User: The target is a PIN family toxin from a toxin-antitoxin system of candidate phyla bacteria.

Target sequence: MKYTNTGRKSEKRVVPDTNILLSGLLWTGPPHELIRMAEEGDIDLYTSLEILNELEEVLRRERFQRRIAALDTTVEELMKRARFLMNIVEVEFPDEPIVQEDPDDDMFLACATAAKTSLIVSGDHHLLNMGNFGDIQILKVVDALNILKP

Starting minibinder: PTLAEVGARIEAAWVEFERLWQELIALPDKGSPEARRVLRRYRRVGERIAALLELVRRLRKREAAQ

Co-folded model of the target and the binder:
């Protein structure tokens, strides 16, 4: 079976940013560990159509094609894995940007709000500098793993 | 049910999962009531696949214990 998902639900709801997803799908390391935890049912990952669209766009960039070929896979298969692994939520965007320095980051905040998650995992300086958005904590992947692991 | 029977159900559910995805991305307005209905059906099929995969895990565990 090409795709892994234990079907177990978790109290630990997480929104990974696009680069966390990209890195976790293509390389080993802390972002990959987050993916593995979701596959095993230890955490639940949430996403939106907007985030998935960005992920696919980034995966199709020329610079990643050699790595994708080395994994003997395709962008289409990676996107199928991502779509199955994650819970897609419908999001509503505010009329005004939330992250003024990088409004494209609003989609991660909107997704986390819609999913009622407590955690965004990101390497983006603009999101990390916020620290929190209401009850939503914003952490680097290593810090997130420290609180997600038993 | 047998592992073969559950496997067949998983394969059928994956075909439906992909069909619903193609239907969703083909809709011009992703916020429309039609798109929201398709997305809800898509989520339900995904949940069914996850439940069937859990059933496979349980059946394999039972076989290993015999």

How does this design sit?

Model: All structures and binding outcomes here are computed, not measured. Two binder helices form the interface. On the first, W14 and F17 lie against target F84, W21 and L24 meet target L49, and E18 forms a salt bridge with target R83. On the second, I49 and L53 also cover F84, Y42 hydrogen-bonds to R83, and R36 and L39 reach the target loop bearing I88 and E90.

User: What does L39→Y + I49→M do?

Model: Predicted affinity falls. Binder L39 rests on target I88 and E90, and binder I49 on F84. The replacements may fit less neatly, but the variant cannot be placed reliably.

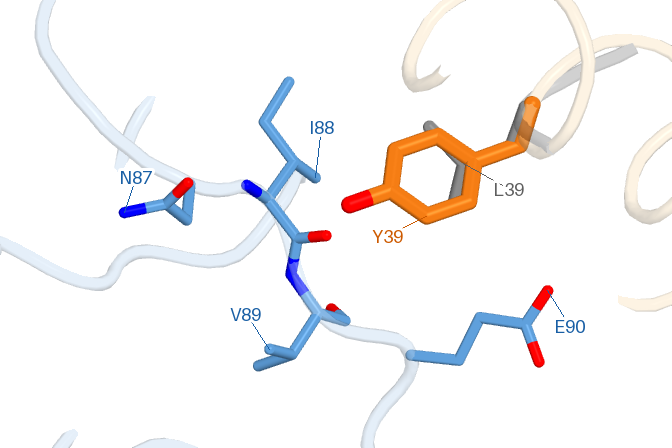
L39→Y overlaid on the earlier pose near target I88 and E90, with the old side chain gray, the new orange and target residues blue. Throughout, dashed lines are the polar contacts of just the one model drawn; only those that persist from model to model count as bonds in the text.

User: And W21→E + L27→A?

Model: This step is expected to hurt. Binder W21 covers target L49 and R83, while binder L27 has no lasting contact. No clear pose emerges, plausibly because a small, charged glutamate cannot replace a broad ring against leucine.

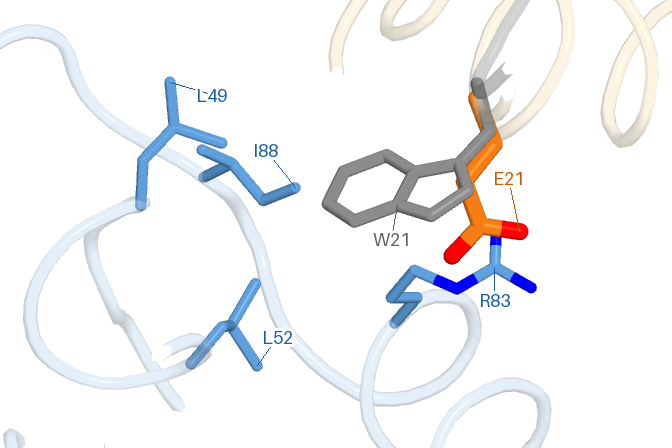
W21→E on the earlier pose, beside target L49 and R83.

User: What about W14→I + W21→Y + L53→E?

Model: Predicted affinity is lower, and the placement is uncertain. Both tryptophans shrink, and a charge replaces the leucine against target F84, so lost nonpolar packing is a likely cause.

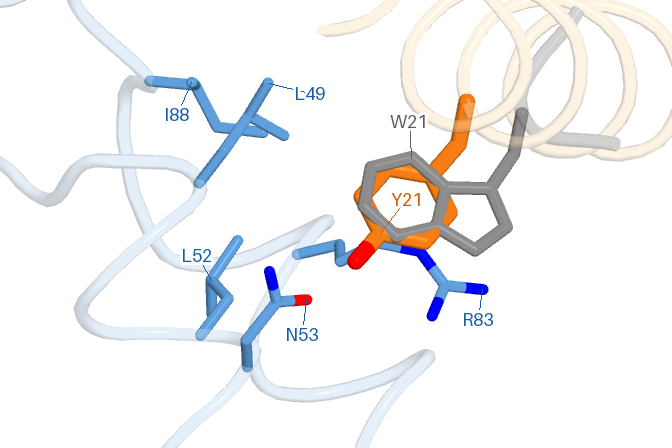
W21→Y near target L49, L52 and R83.

User: How does K30→L + R36→K + A50→S fare?

Model: It is predicted to diminish binding. Binder R36 lies against target E90, whereas binder K30 and A50 only graze the target. With no dependable new pose, the contacts leave the loss unexplained.

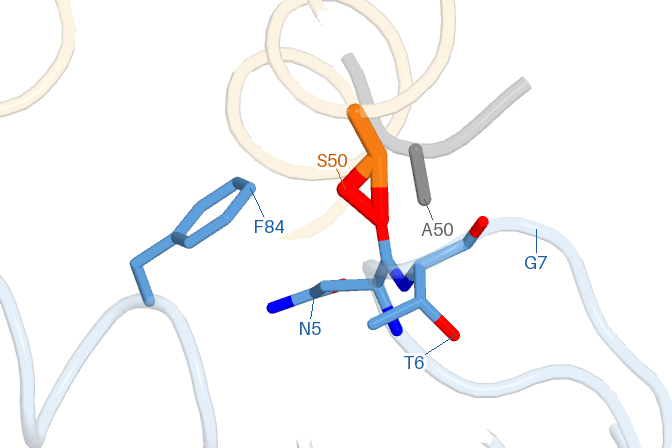
A50→S beside target N5, T6, G7 and F84.

User: And W14→Y + W21→M + L39→N?

Model: Predicted affinity falls. The original residues cover target Y3, F84, L49 and I88, among others. Smaller or more polar side chains probably cover them less well, though the new arrangement is unresolved.

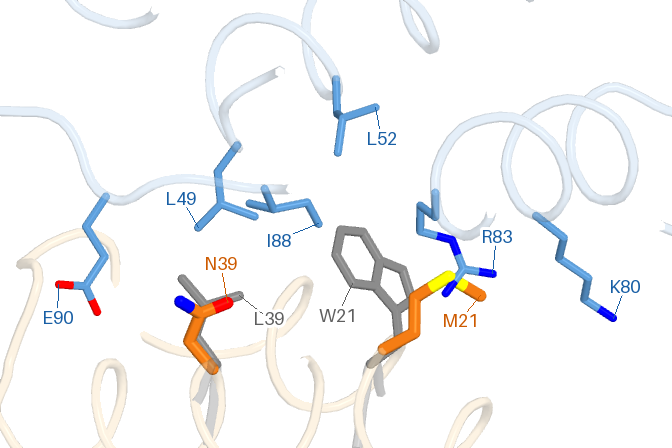
W21→M and L39→N on the earlier pose, near target L49, R83 and I88.

User: What about W14→Y + L39→N + L53→E?

Model: These substitutions are expected to hurt. Binder W21 is intact, yet no reliable pose results. Added polarity where the binder meets target F84 and I88 may be responsible.

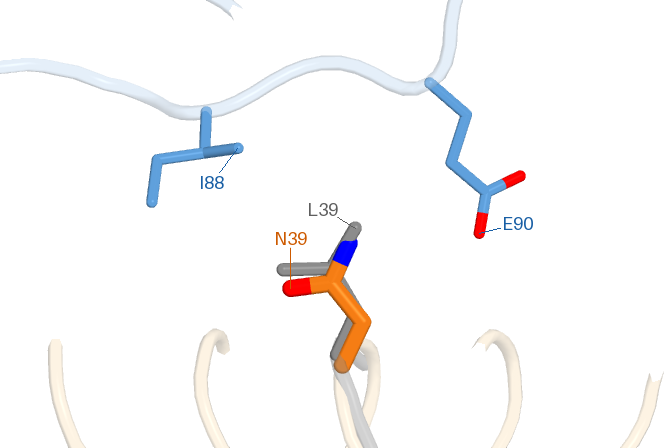
L39→N on the earlier pose, beside target I88 and E90.

User: What happens with A50→G + L53→Y?

Model: Predicted affinity is about unchanged, so the starting design remains the running best. Binder Y53 leans on target F84 as leucine does, and G50, like alanine, only brushes the target. An aromatic ring seems tolerable at position 53.

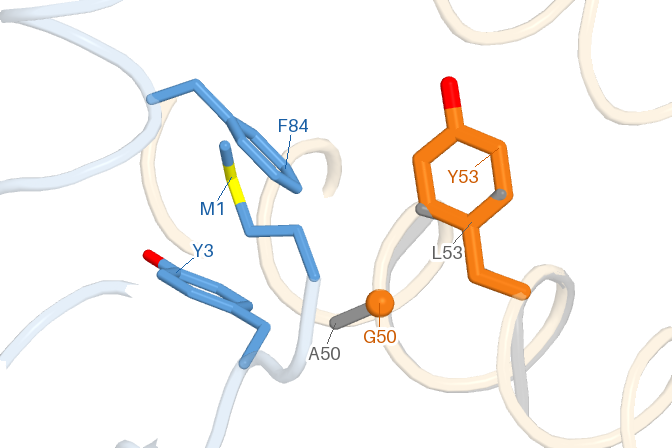
L53→Y and A50→G near target M1, Y3 and F84, with the old binder overlaid on the new pose.

User: And Y42→D + I49→S?

Model: Predicted affinity is lower. Binder Y42 hydrogen-bonds to target R83 and touches I88, while binder I49 meets F84. Short, polar replacements probably give up that packing, although their placement is unclear.

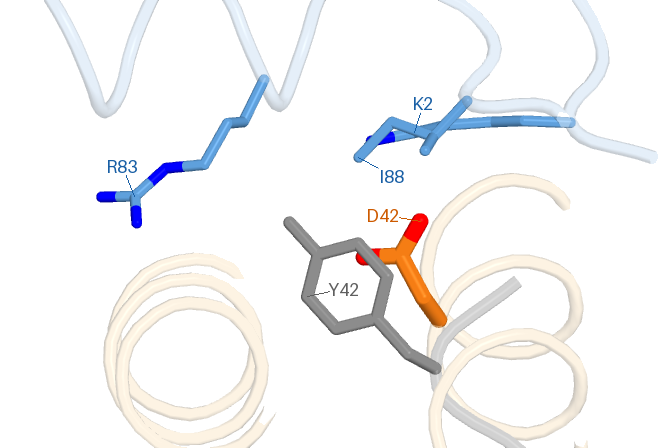
Y42→D with target K2, R83 and I88.

User: What does A12→R + E18→D + Y42→H do?

Model: Predicted affinity rises sharply, and this becomes the running best. Binder E18 forms a salt bridge only with target R83, but the shorter D18 pairs with both K80 and R83. Binder H42 keeps the hydrogen bond to R83 and lies against it instead of I88. Binder position 12 makes no stable contact either way.

Elsewhere, binder W14 gains target K80, F17 gains K80 and R83, and L39 loses E90. Shorter side chains may let the helices settle against this basic patch, but no single substitution can be credited.

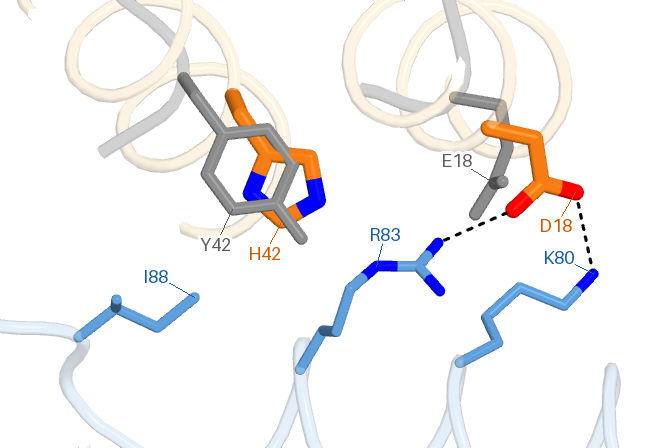
E18→D and Y42→H beside target K80, R83 and I88.

User: From there, what about K30→I + L53→I?

Model: Predicted affinity falls steeply. Binder K30 only skims target L49, while binder L53 sits on F84. Isoleucine branches close to the backbone and may suit that helical site poorly, but there is no trustworthy pose, and either substitution could be responsible.

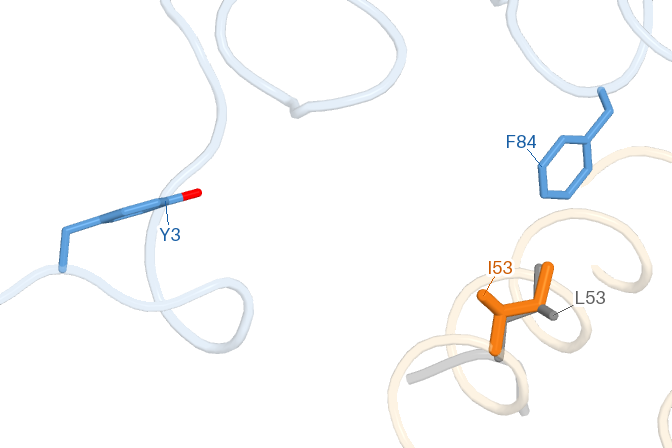
L53→I near target Y3 and F84.

User: And P28→L + H42→Y?

Model: This is expected to hurt badly. Binder H42 engages target R83, while P28 sits in a binder loop without a regular partner. The variant's position is uncertain. Tyrosine may be too bulky in this arrangement, or losing proline may loosen the loop.

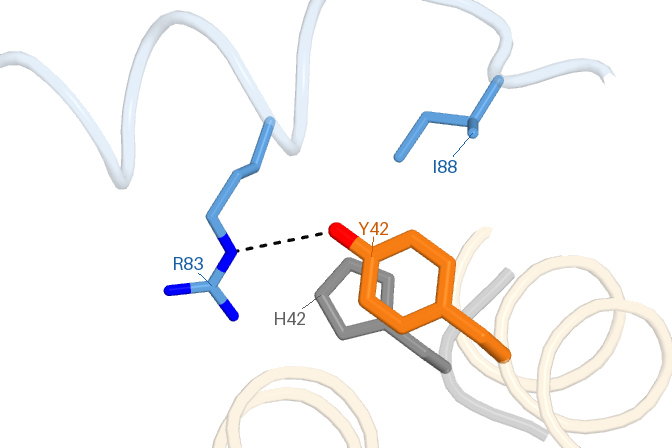
H42→Y beside target R83 and I88.

User: How does R43→N + R44→A fare?

Model: It is predicted to boost binding and becomes the running best. Neither arginine holds a steady contact, nor does A44, but binder N43 hydrogen-bonds to the backbone of target I88. Binder R40 also gains a salt bridge with target E90, while F17 loses target K80 and W21 loses I88. The new polar links to the target loop plausibly outweigh the lost packing.

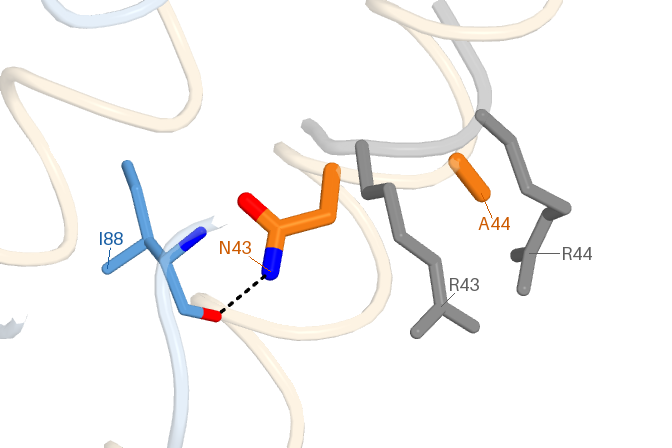
R43→N and R44→A with target I88.

User: What about W14→Y + F17→Y + A50→Y?

Model: Predicted affinity is much lower. Binder W14 spans target Y3, K80 and F84, whereas Y14 merely grazes F84. Binder Y17 hydrogen-bonds to the target R83 backbone, and Y50 bonds to target N5 but loses alanine's contact with F84. Binder W21 and R36 gain target L52 and E92, respectively. These additions apparently cannot offset thinner packing around F84.

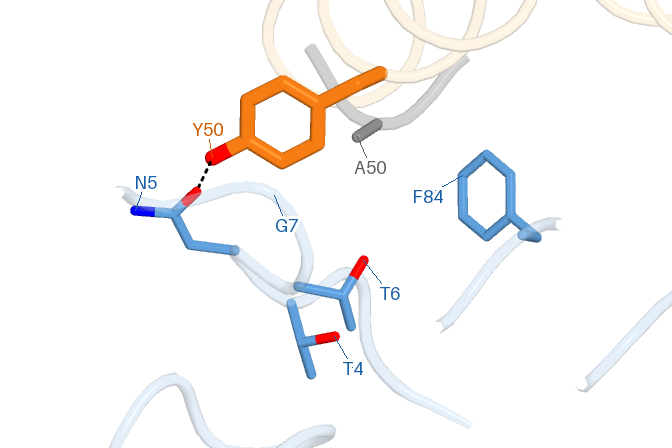
A50→Y near target N5 and F84.

User: And W14→M + K30→M + N43→V?

Model: This step is predicted to diminish binding greatly. It removes the binder's broad W14 ring, and valine's side chain cannot make N43's hydrogen bond to target I88. Both losses could matter, though no credible pose shows the result.

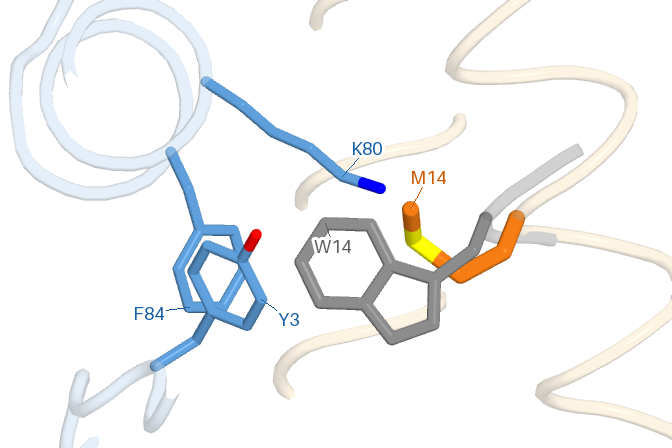
W14→M on the earlier pose, beside target Y3, K80 and F84.

User: What does L3→P + I25→M do?

Model: Predicted affinity is higher, and both substitutions join the running best. Neither binder position touches the target consistently, before or after, so the contacts do not explain the gain.

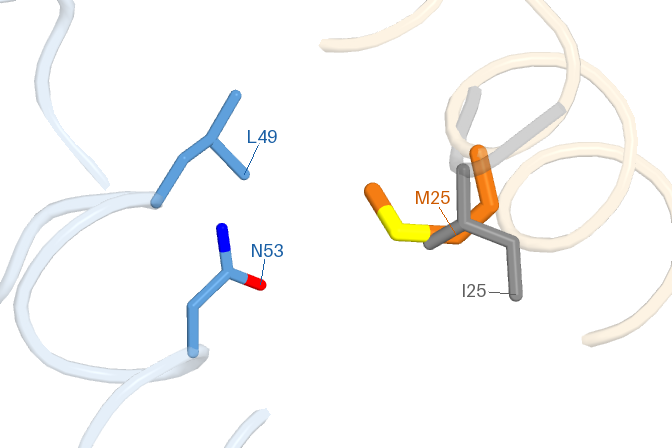
I25→M with target L49 and N53.

User: And W21→L + H42→Y?

Model: Predicted affinity falls a long way. Binder W21 and H42 both press against target R83, and W21 also covers L49. Shrinking one and enlarging the other may spoil that fit, though the variant has no settled placement.

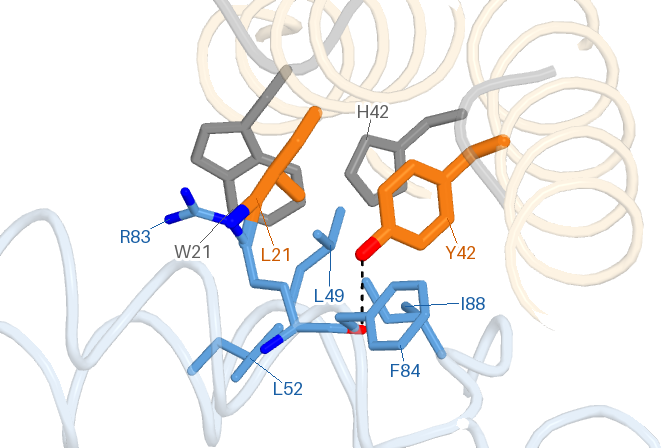
W21→L and H42→Y near target L49, R83 and I88.

User: Which design is best overall, and what does this target want?

Model: The best carries L3→P + A12→R + E18→D + I25→M + Y42→H + R43→N + R44→A, with a confidently modelled interface and far higher predicted affinity than the start.

Final sequence: PTPAEVGARIERAWVEFDRLWQELMALPDKGSPEARRVLRRHNAVGERIAALLELVRRLRKREAAQ

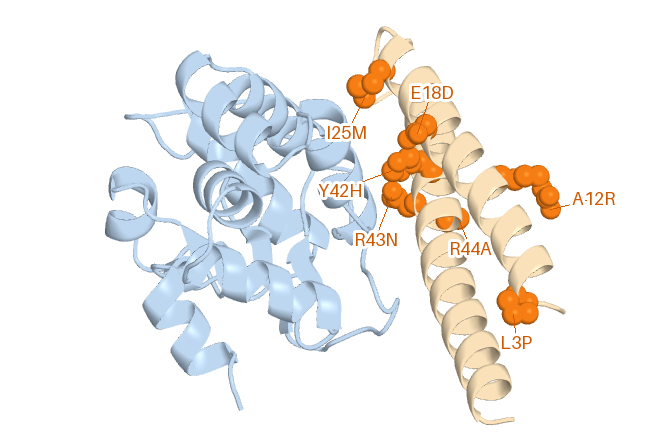
The final complex, with the target pale blue, the binder pale orange and side chains changed from the start as orange spheres.

The predictions favor broad nonpolar cover for target F84, from binder W14, F17, I49, A50 and L53, and for target L49, from binder W21, L24 and L39. At the target's basic K80 and R83, they favor a short acid at binder position 18 together with histidine at 42. Along the target loop, they favor asparagine at binder 43 to bond with the I88 backbone, and arginines at 36 and 40 to pair with E90.

They disfavor variants that shrink either tryptophan, put polar side chains in place of binder L39 or I49, place a charge at 53, or restore tyrosine at 42. Because every step combines substitutions, each of these preferences is an inference.